Nanobody variants against a CarD-like transcriptional regulator

A phenylalanine on a β-strand, offering both an aromatic ring and backbone hydrogen bonds, marked the site on the target, a Eubacteriales transcriptional regulator similar to M. xanthus CarD. All structures and all shifts in binding described here were computed, and none was checked by experiment.

The target sequence, possibly one domain of the protein, was: MFEVSDIVAYGVNGVCTVTEITTKRIDKVNVEYYVLSPNATKTAKVFVPVQNEKLVGKMRAVLTKDEIIDLLDNMPKEEEWISNKNIRFETFKNIISEGKSSELLRLIRTLKLHEKQQLKRGKRLHMADERFLKEAEKMVLGEFAYVLNESTDDILNRIVNCA

The starting nanobody (VHH) was: DVQLVESGGGLVQPGGSLRLSCAASGRISSIDMLGWFRQAPGKEREFIGAIARNVNLLYYALSEYGRFTISRDNSKNTLYLQMNSLRPEDTAVYYCAAMLWISGAEPEIFRYWGQGTLVTVSS

Modelled complex:
């Protein structure tokens, strides 16, 4: 159960504020909605149907400062690049769909390091990989920056450069 | 293998209203969300909003579009865009598109597009 003014994390929308609880008529049925306003995309509104337990279950309180620090301090140091793109894209899709912060951090680091390596060779990430990176960044960087009161660039540096 | 056909565009005076429709057919079970875009002359395509096919998740990209309402009728496989208080800057080709639900829509994610319907708002 969420109330107006609650701060939540909601998937690729990142940190959102519950701005309103309202009813709209959809398909000739009245639907009650949480209205979310994403911090990163202030013009957008996300209407989450209150009675849909699966969609509401993806709404969560933002992590605590200690939880975020623990996640950053315990990141896996080694990542294996999955060369088969069908397997890689399915893996990344599942990580984003599940939305686990630890897995999203690994995904970001893996893609940023691979991007850096590719740039040294005059290449860019595959378009799908770049998309997965941007989505994972949307899910993580805003929340971590919000809670730690740091810039998203500083958070990204901590993810990529952690030892 | 998904077809989207828009209708309802036309010429309307400022302050007027239009209701756009998008009929979806084919293998629509593979589509998560249906949405509306528009493209004004000389401008990039702009995302308006989307609604999920099987749940009532609803997304609007620009909150100043309080004049626009997205709805659907699943019994007809039809997506709607109700546009009120139209202004000359709303003149554009309006497109229906089918997409995977992801925050922040970009044209490259949309697999299926309608032909577009022209809306002209002029005095």
């Amino acid at each position: 159960m969420f109330e107006v003014s609650d701060i939540v994390a909601y998937g690729v929308n990142g940190v959102c504020t519950v701005t309103e609880i309202t009813t709209k008529r959809i398909d000739k049925v009245n639907v009650e909605y949480y209205v979310l306003s994403p911090n990163a995309t202030k013009t957008a509104k996300v209407f989450v149907p209150v009675q849909n337990e699966k969609l509401v279950g993806k709404m969560r309180a933002v992590l605590t400062k200690d939880e975020i620090i623990d996640l950053l301090d315990n990141m896996p140091k080694e990542e294996e690049w999955i060369s088969n793109k069908n397997i890689r894209f399915e893996t990344f899709k599942n990580i984003i769909s599940e939305g686990k912060s630890s897995e999203l951090l690994r995904l970001i680091r893996t893609l940023k390091l691979h991007e850096k390596q590719q740039l040294k060779r005059g290449k860019r990430l595959h378009m799908a990989d770049e998309r997965f990176l941007k989505e994972a960044e949307k899910m993580v960087l805003g929340e971590f920056a919000y809670v730690l009161n740091e810039s998203t660039d500083d958070i990204l540096n901590r993810i990529v450069n952690c030892a | 293998d998904v077809q989207l056909v828009e209708s309802g565009g036309g010429l309307v005076q400022p302050g007027g209203s239009l209701r756009l429709s998008c009929a979806a057919s084919g293998r629509i079970s593979s589509i998560d969300m249906l949405g509306w875009f528009r493209q004004a002359p000389g401008k990039e395509r702009e995302f308006i909003g989307a609604i999920a096919r099987n749940v009532n998740l609803l997304y609007y990209a620009l909150s100043e579009y309080g004049r626009f309402t997205i709805s659907r009728d699943n019994s007809k496989n039809t997506l709607y865009l109700q546009m009120n208080s139209l202004r000359p800057e709303d003149t554009a080709v309006y497109y229906c598109a089918a997409m995977l639900w992801i925050s922040g829509a970009e044209p490259e994610i949309f697999r299926y597009w309608g032909q577009g319907t022209l809306v002209t708002v002029s005095s």

Numbering is sequential along each chain and follows no antibody scheme. In the starting model, binder Leu58 in CDR2 and Tyr60 in the adjoining framework paired their backbones with target Phe47 and Lys45, respectively. CDR3 made only one steady contact, from Ile109 to target Arg131 on a helix. Each variant was built on and compared with the current lead, initially this starting design.

G104R, in CDR3, was computed to be neutral and was not kept. The glycine had no steady contact, and the arginine only grazed target Lys93, which offered no complementary charge. Packing of binder Leu58 on target Lys24 and of binder Asn74 on target Asp27 disappeared without evident cost.

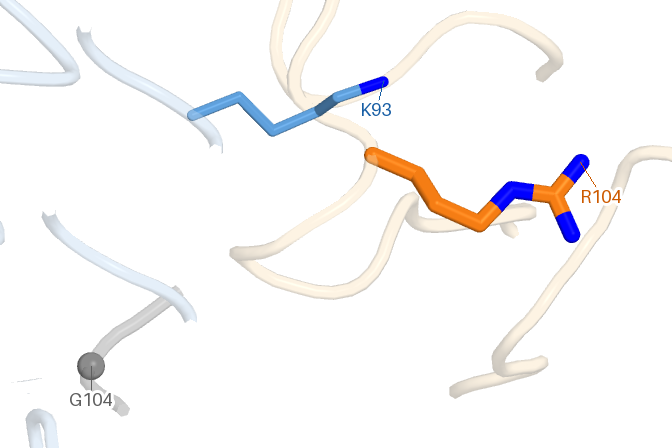
G104R near target Lys93, with the old binder laid onto the new pose, the old side chain in gray, the new one in orange and the target residue in blue. Only one of the repeated predictions is pictured each time, with dashes for its possible hydrogen bonds; only those that persist from model to model count as bonds in the text.

N56G, in CDR2, gave a large predicted loss. The asparagine had nestled among target Ile26, Val31, Tyr33 and Pro49 and made a backbone hydrogen bond to Tyr33. With glycine, the nanobody could not be placed reliably. Removing the side chain probably gave up that packing and loosened the backbone just ahead of the paired segment.

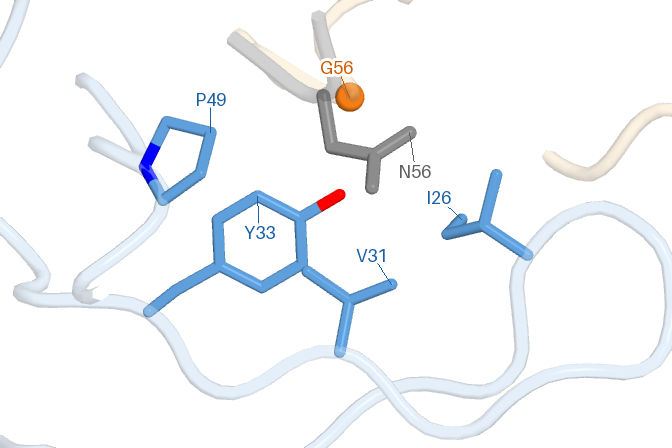
N56G with target Ile26, Val31, Tyr33 and Pro49.

At the next CDR2 position, L57W was computed to be strongly unfavorable. Leucine had rested against target Val48, whereas the tryptophan variant yielded no trustworthy complex. An indole may be too bulky where the two backbones must approach closely.

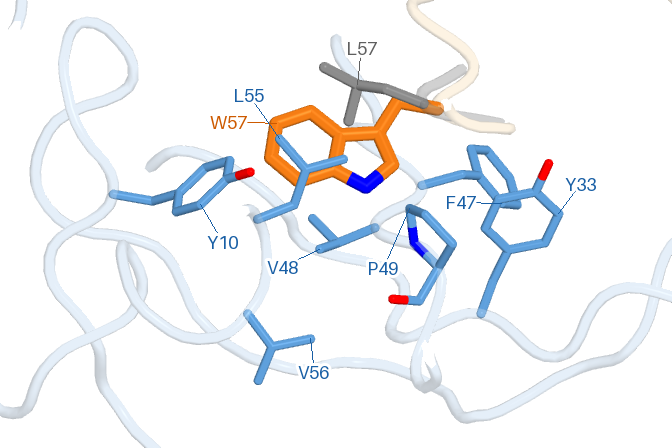
L57W laid onto the earlier pose, with target residues including Tyr10, Phe47, Val48 and Leu55.

S103T left predicted binding essentially unchanged and was set aside. This CDR3 serine had no stable partner, and threonine formed a hydrogen bond to target Glu135. An exposed hydrogen bond largely replaces bonds to water, which may be why it added so little.

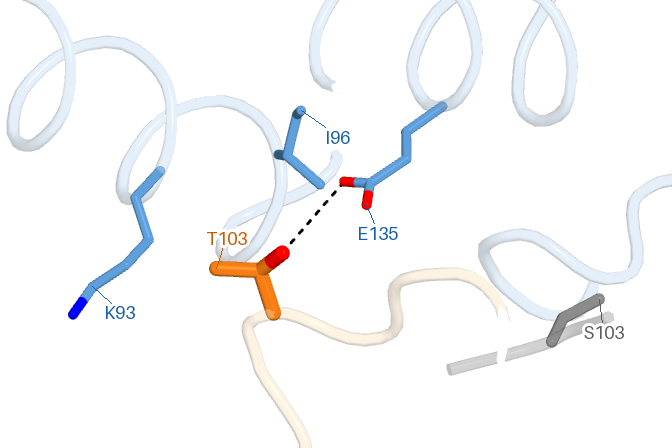
S103T with target Lys93, Ile96 and Glu135, the old binder laid onto the new pose.

A predicted loss followed from N56W. Tryptophan retained the asparagine's packing partners and backbone hydrogen bond and also reached target Val29, while binder Asn74 stopped packing against target Asp27. These contacts did not readily explain the result, although fitting so large a ring may have carried some strain.

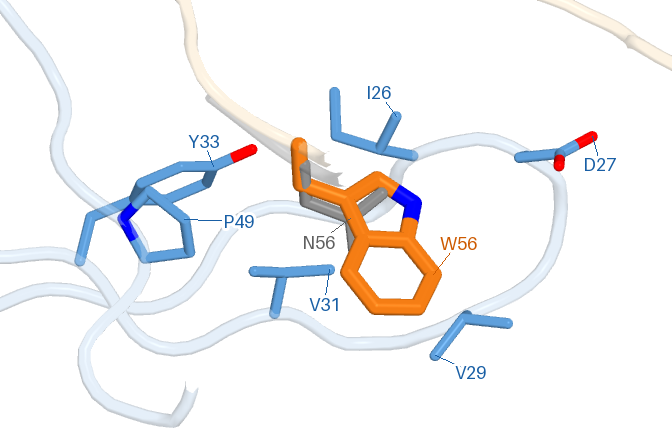
N56W with target Ile26, Asp27, Val29, Val31, Tyr33 and Pro49.

R111D, in CDR3, was computed to be favorable and became the current lead. Arginine had made no lasting contact, but aspartate formed a salt bridge with target Arg131, plausibly replacing repulsion with attraction. The strand region also adjusted: binder Leu58 gained packing on target Tyr33, binder Tyr59 hydrogen-bonded to target Asn13, and the backbone bond to target Thr43 passed from binder Ala61 to Leu62. Binder Asn74 lost its packing and backbone bond with target Asp27.

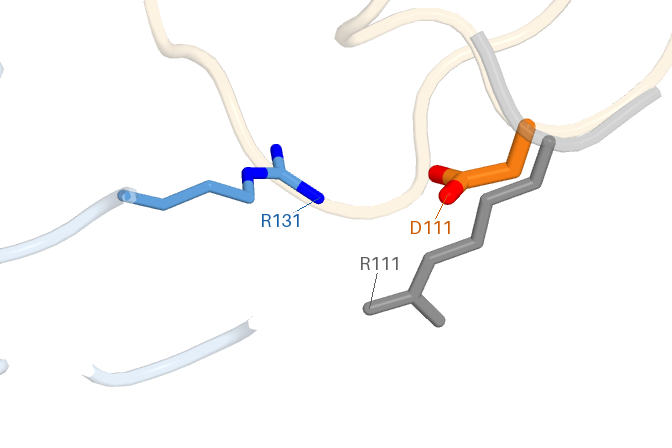
R111D with target Arg131, the old binder laid onto the new pose.

N56V/L58F/Y59M, all in CDR2, produced a large predicted loss. In the current lead, binder Asn56 contacted target Val31, Tyr33 and Pro49; binder Leu58 lay against target Lys24, Tyr33 and Phe47; and binder Tyr59 engaged target Asn13 and Val46. The variant had no dependable binding pose. Methionine lacks the tyrosine hydroxyl and the other substitutions changed the shape of packed side chains, but their effects could not be separated.

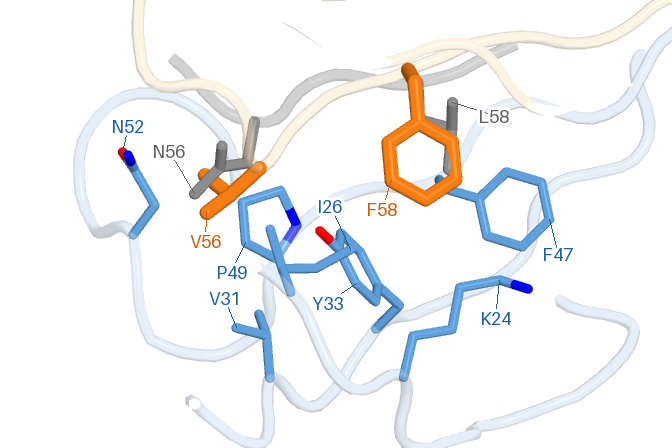
L58F and N56V with target residues including Lys24, Val31, Tyr33, Phe47 and Pro49.

I102F, in CDR3, was computed to be unfavorable. Isoleucine had brushed target Glu135, and phenylalanine found no steady partner. The salt bridge from binder Asp111 to target Arg131 also broke, suggesting that in this background the ring disturbed the loop.

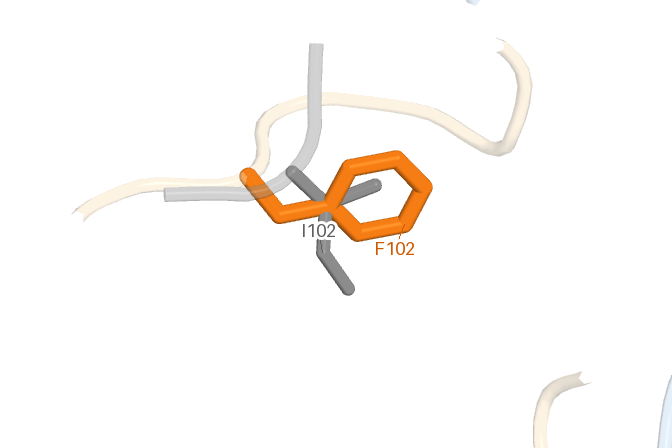
I102F, with no target residue close enough to be drawn.

For I51V/L57V/E106Q, the result was a large predicted loss. In CDR2, Ile51 had packed against target Ile26 and Leu57 against target Val48, while Glu106 in CDR3 had formed a salt bridge with target Lys138. No reliable complex emerged afterward. Shortening two hydrophobic side chains and removing a charge could each have contributed.

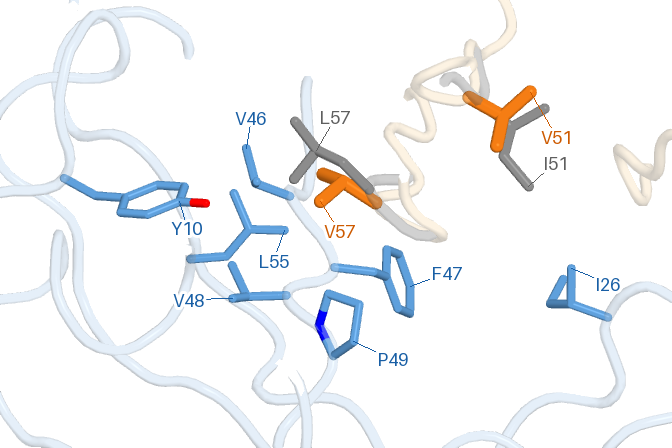
L57V and I51V with target residues including Ile26, Val46, Phe47 and Val48.

L57W/L58Q/S103R was computed to be highly unfavorable. The two leucines had covered target Val48, Lys24, Tyr33 and Phe47, and in this lead the serine hydrogen-bonded to target Glu135. The variant could not be positioned with confidence. L57W alone had done the same to the starting design, so little could be concluded about the other two substitutions.

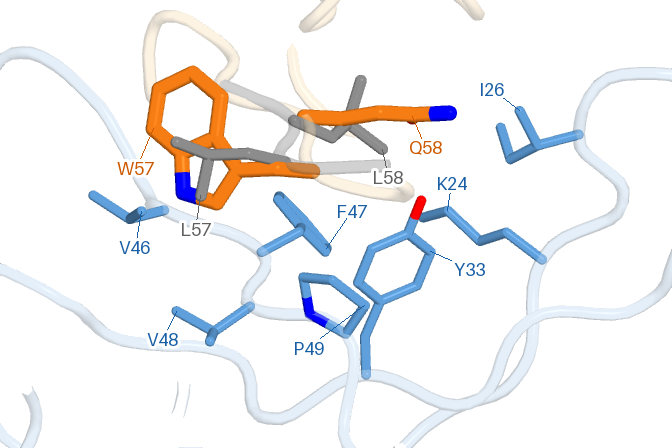
L57W and L58Q laid onto the earlier pose, with target residues including Lys24, Tyr33, Phe47 and Val48.

I51L/M99V/A105L brought a predicted gain and was carried forward with R111D. In CDR2, Leu51 touched target Ile26 more lightly than isoleucine had. In CDR3, Val99 skimmed target Arg131 as methionine had, and Leu105 just reached target Ala44, where alanine had no steady contact. Binder Ser103 exchanged its hydrogen bond to target Glu135 for a backbone bond to target Lys138. Such light contacts did not clearly account for the gain, and no single substitution could be credited.

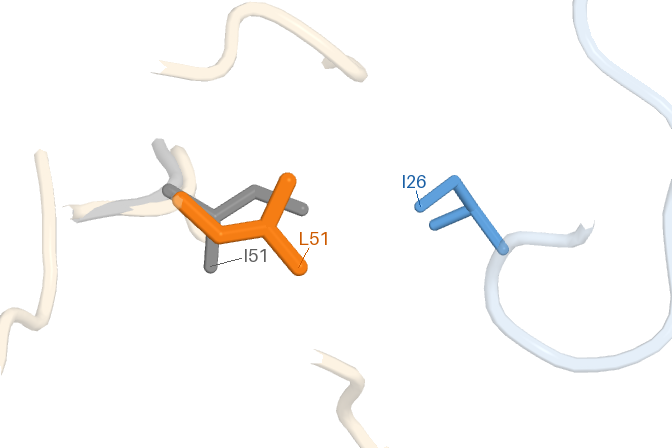
I51L with target Ile26.

G104I was computed to be unfavorable. Glycine now lay at the edge of target Val12 and Lys138, and isoleucine packed against target Glu135 instead. Binder Tyr59 lost its hydrogen bond to target Asn13, and binder Leu62 lost its packing on target Lys42 and its backbone bond to Thr43. New contacts from binder Tyr59 to target Ala44 and from binder Ala61 to target Thr43 apparently did not compensate. Since arginine had been tolerated here earlier, branching near the backbone or the altered loop was a likelier cause than size alone.

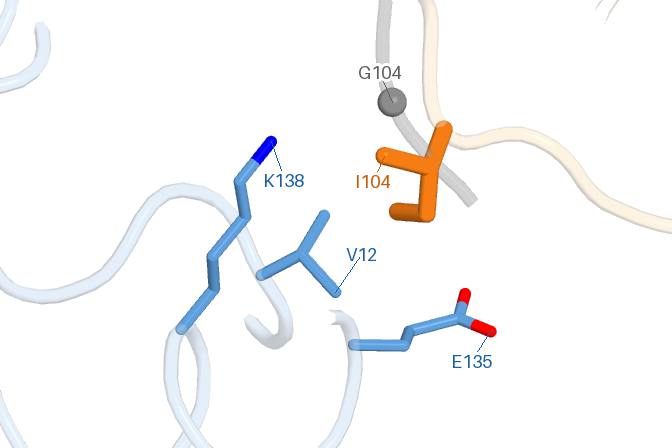
G104I with target Val12, Glu135 and Lys138.

L51I/L100P/E106D led to a predicted loss. Ile51 restored packing on target Ile26, binder position 100 had no steady contact with either side chain, and Asp106 kept the salt bridge to target Lys138. However, backbone hydrogen bonds from binder Trp101 to target Arg131 and from binder Ser103 to target Lys138 vanished, the serine returning to target Glu135. Proline or the shorter acid may have shifted CDR3, but neither was tested alone.

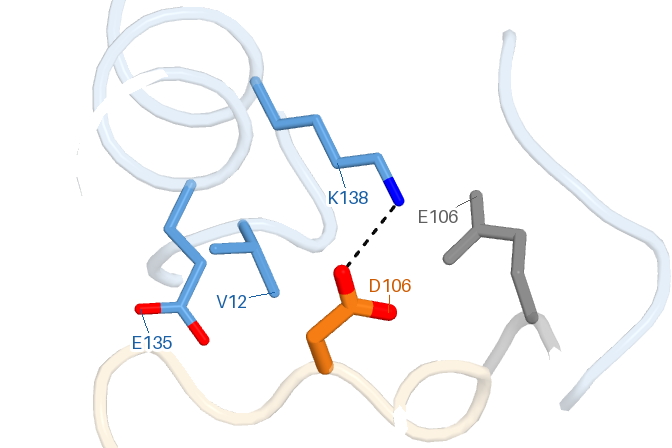
E106D with target Val12, Glu135 and Lys138, the old binder laid onto the new pose.

I102F, now made on the lead containing I51L/M99V/A105L, was computed to be favorable and was kept. Both isoleucine and phenylalanine only grazed target Glu135, while neighboring binder Trp101 gained packing on target Lys93 and gave up its backbone bond to target Arg131. This time the salt bridge from binder Asp111 survived. The benefit was probably indirect, and the opposite outcomes of one substitution showed its dependence on the surrounding sequence.

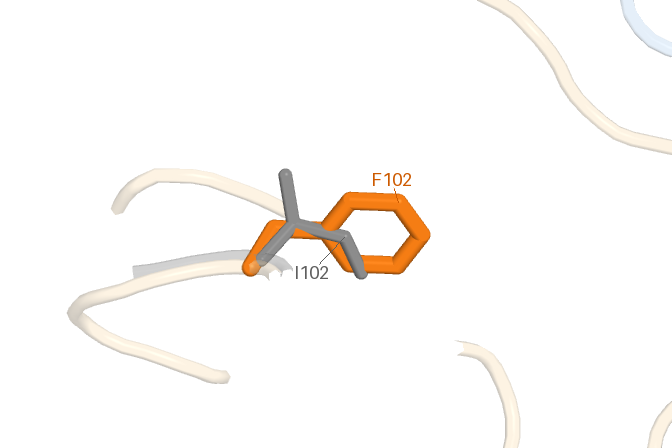
I102F in close-up, with no target residue near enough to appear.

N56Y made no appreciable difference to predicted binding, so asparagine stayed. Tyrosine preserved the packing on target Ile26, Val31, Tyr33 and Pro49 and the backbone bond to Tyr33. Taken with the glycine and tryptophan results, this suggested that the patch needed a side chain but did not reward extra bulk.

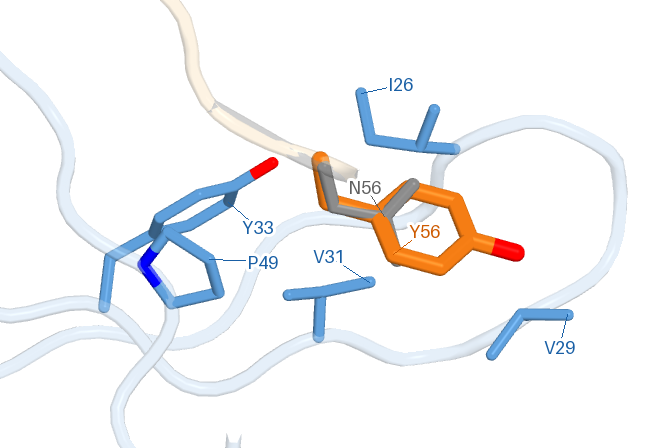
N56Y with target Ile26, Val29, Val31, Tyr33 and Pro49.

With F102P came a predicted loss. Proline touched target Glu135 as faintly as phenylalanine had, and binder Trp101 gained packing on target Arg131. Farther away, binder Tyr59 lost packing on target Asn13, as did binder Leu62 on target Lys42 and Ala44. The constrained proline backbone may have reshaped CDR3 and changed how the nanobody sat.

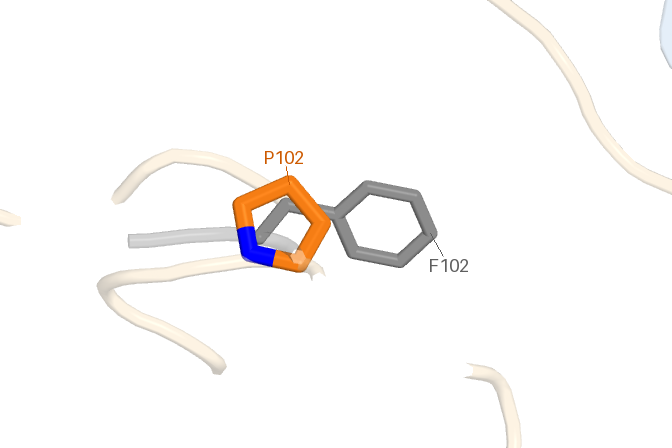
F102P, with no target residue within drawing distance.

W101D, in CDR3, was computed to be strongly unfavorable. Tryptophan had packed against target Lys93 and Glu135, whereas aspartate scarcely reached the lysine. Binder Leu58 and Tyr59 also let go of target Tyr33 and Asn13, although contacts formed elsewhere with target Ala44, Thr43 and Asp27. The broad ring probably covered the aliphatic parts of the two charged side chains, which a small acid could not do, and the glutamate may have repelled it.

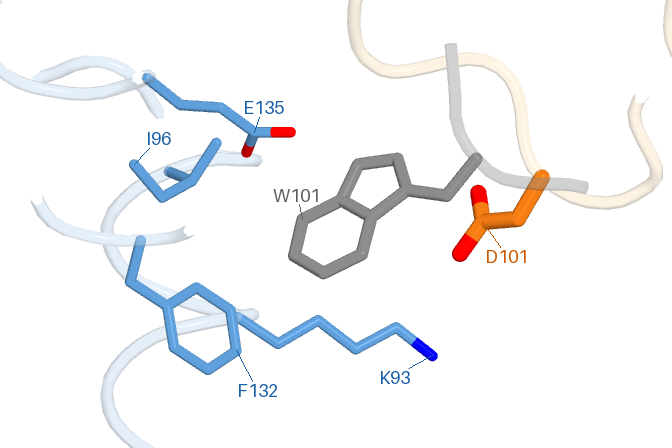
W101D with target Lys93, Ile96, Phe132 and Glu135.

S103Y was neutral in the predictions and was not adopted. Serine had packed on target Glu135 and made a backbone bond to Lys138, while tyrosine spread across target Arg131, Lys134, Glu135 and Lys138. Binder Trp101 moved from target Lys93 and Glu135 to Arg131, and binder Ile109 lost its backbone bond to that arginine. The new packing seemed merely to offset what it displaced.

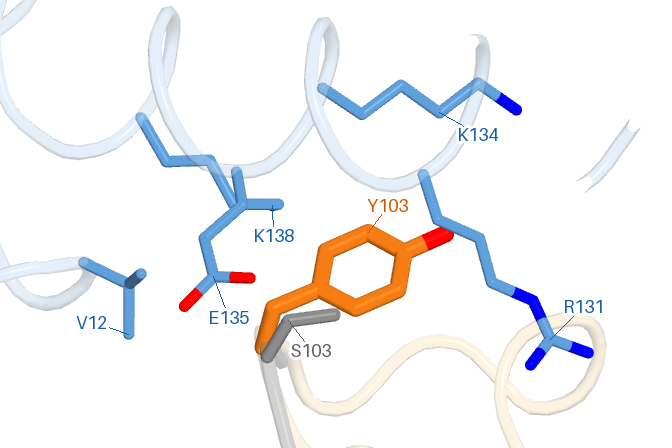
S103Y with target Val12, Arg131, Lys134, Glu135 and Lys138.

The best design of the series carried I51L/M99V/I102F/A105L/R111D. It showed a large predicted gain over the start and had a confidently modelled interface.

Its sequence was: DVQLVESGGGLVQPGGSLRLSCAASGRISSIDMLGWFRQAPGKEREFIGALARNVNLLYYALSEYGRFTISRDNSKNTLYLQMNSLRPEDTAVYYCAAVLWFSGLEPEIFDYWGQGTLVTVSS

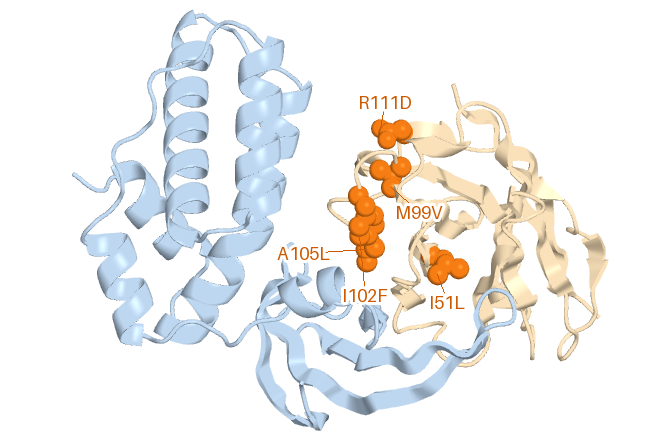
The final complex, with the target in pale blue, the binder in pale orange and side chains that differ from the start as orange spheres.

Overall, the predictions favored a binder that paired its backbone with target Phe47, Lys45 and Thr43 through Leu58, Tyr60 and Leu62. Around that pairing they favored asparagine or tyrosine at binder position 56, leucine at 57 against target Val48, and retention of Leu58 and Tyr59, though those two were changed only in combinations. On the helical side, they favored the large aromatic Trp101 against target Lys93 and Glu135 and an acid at binder position 111 facing target Arg131. Binder Glu106 paired with target Lys138, but its contribution was never isolated, and binder Phe102 helped only alongside I51L/M99V/A105L. The predictions argued against glycine or tryptophan at binder position 56, tryptophan at 57, aspartate at 101, proline at 102 and isoleucine at 104, and they gave no reward for added contact that displaced existing interactions.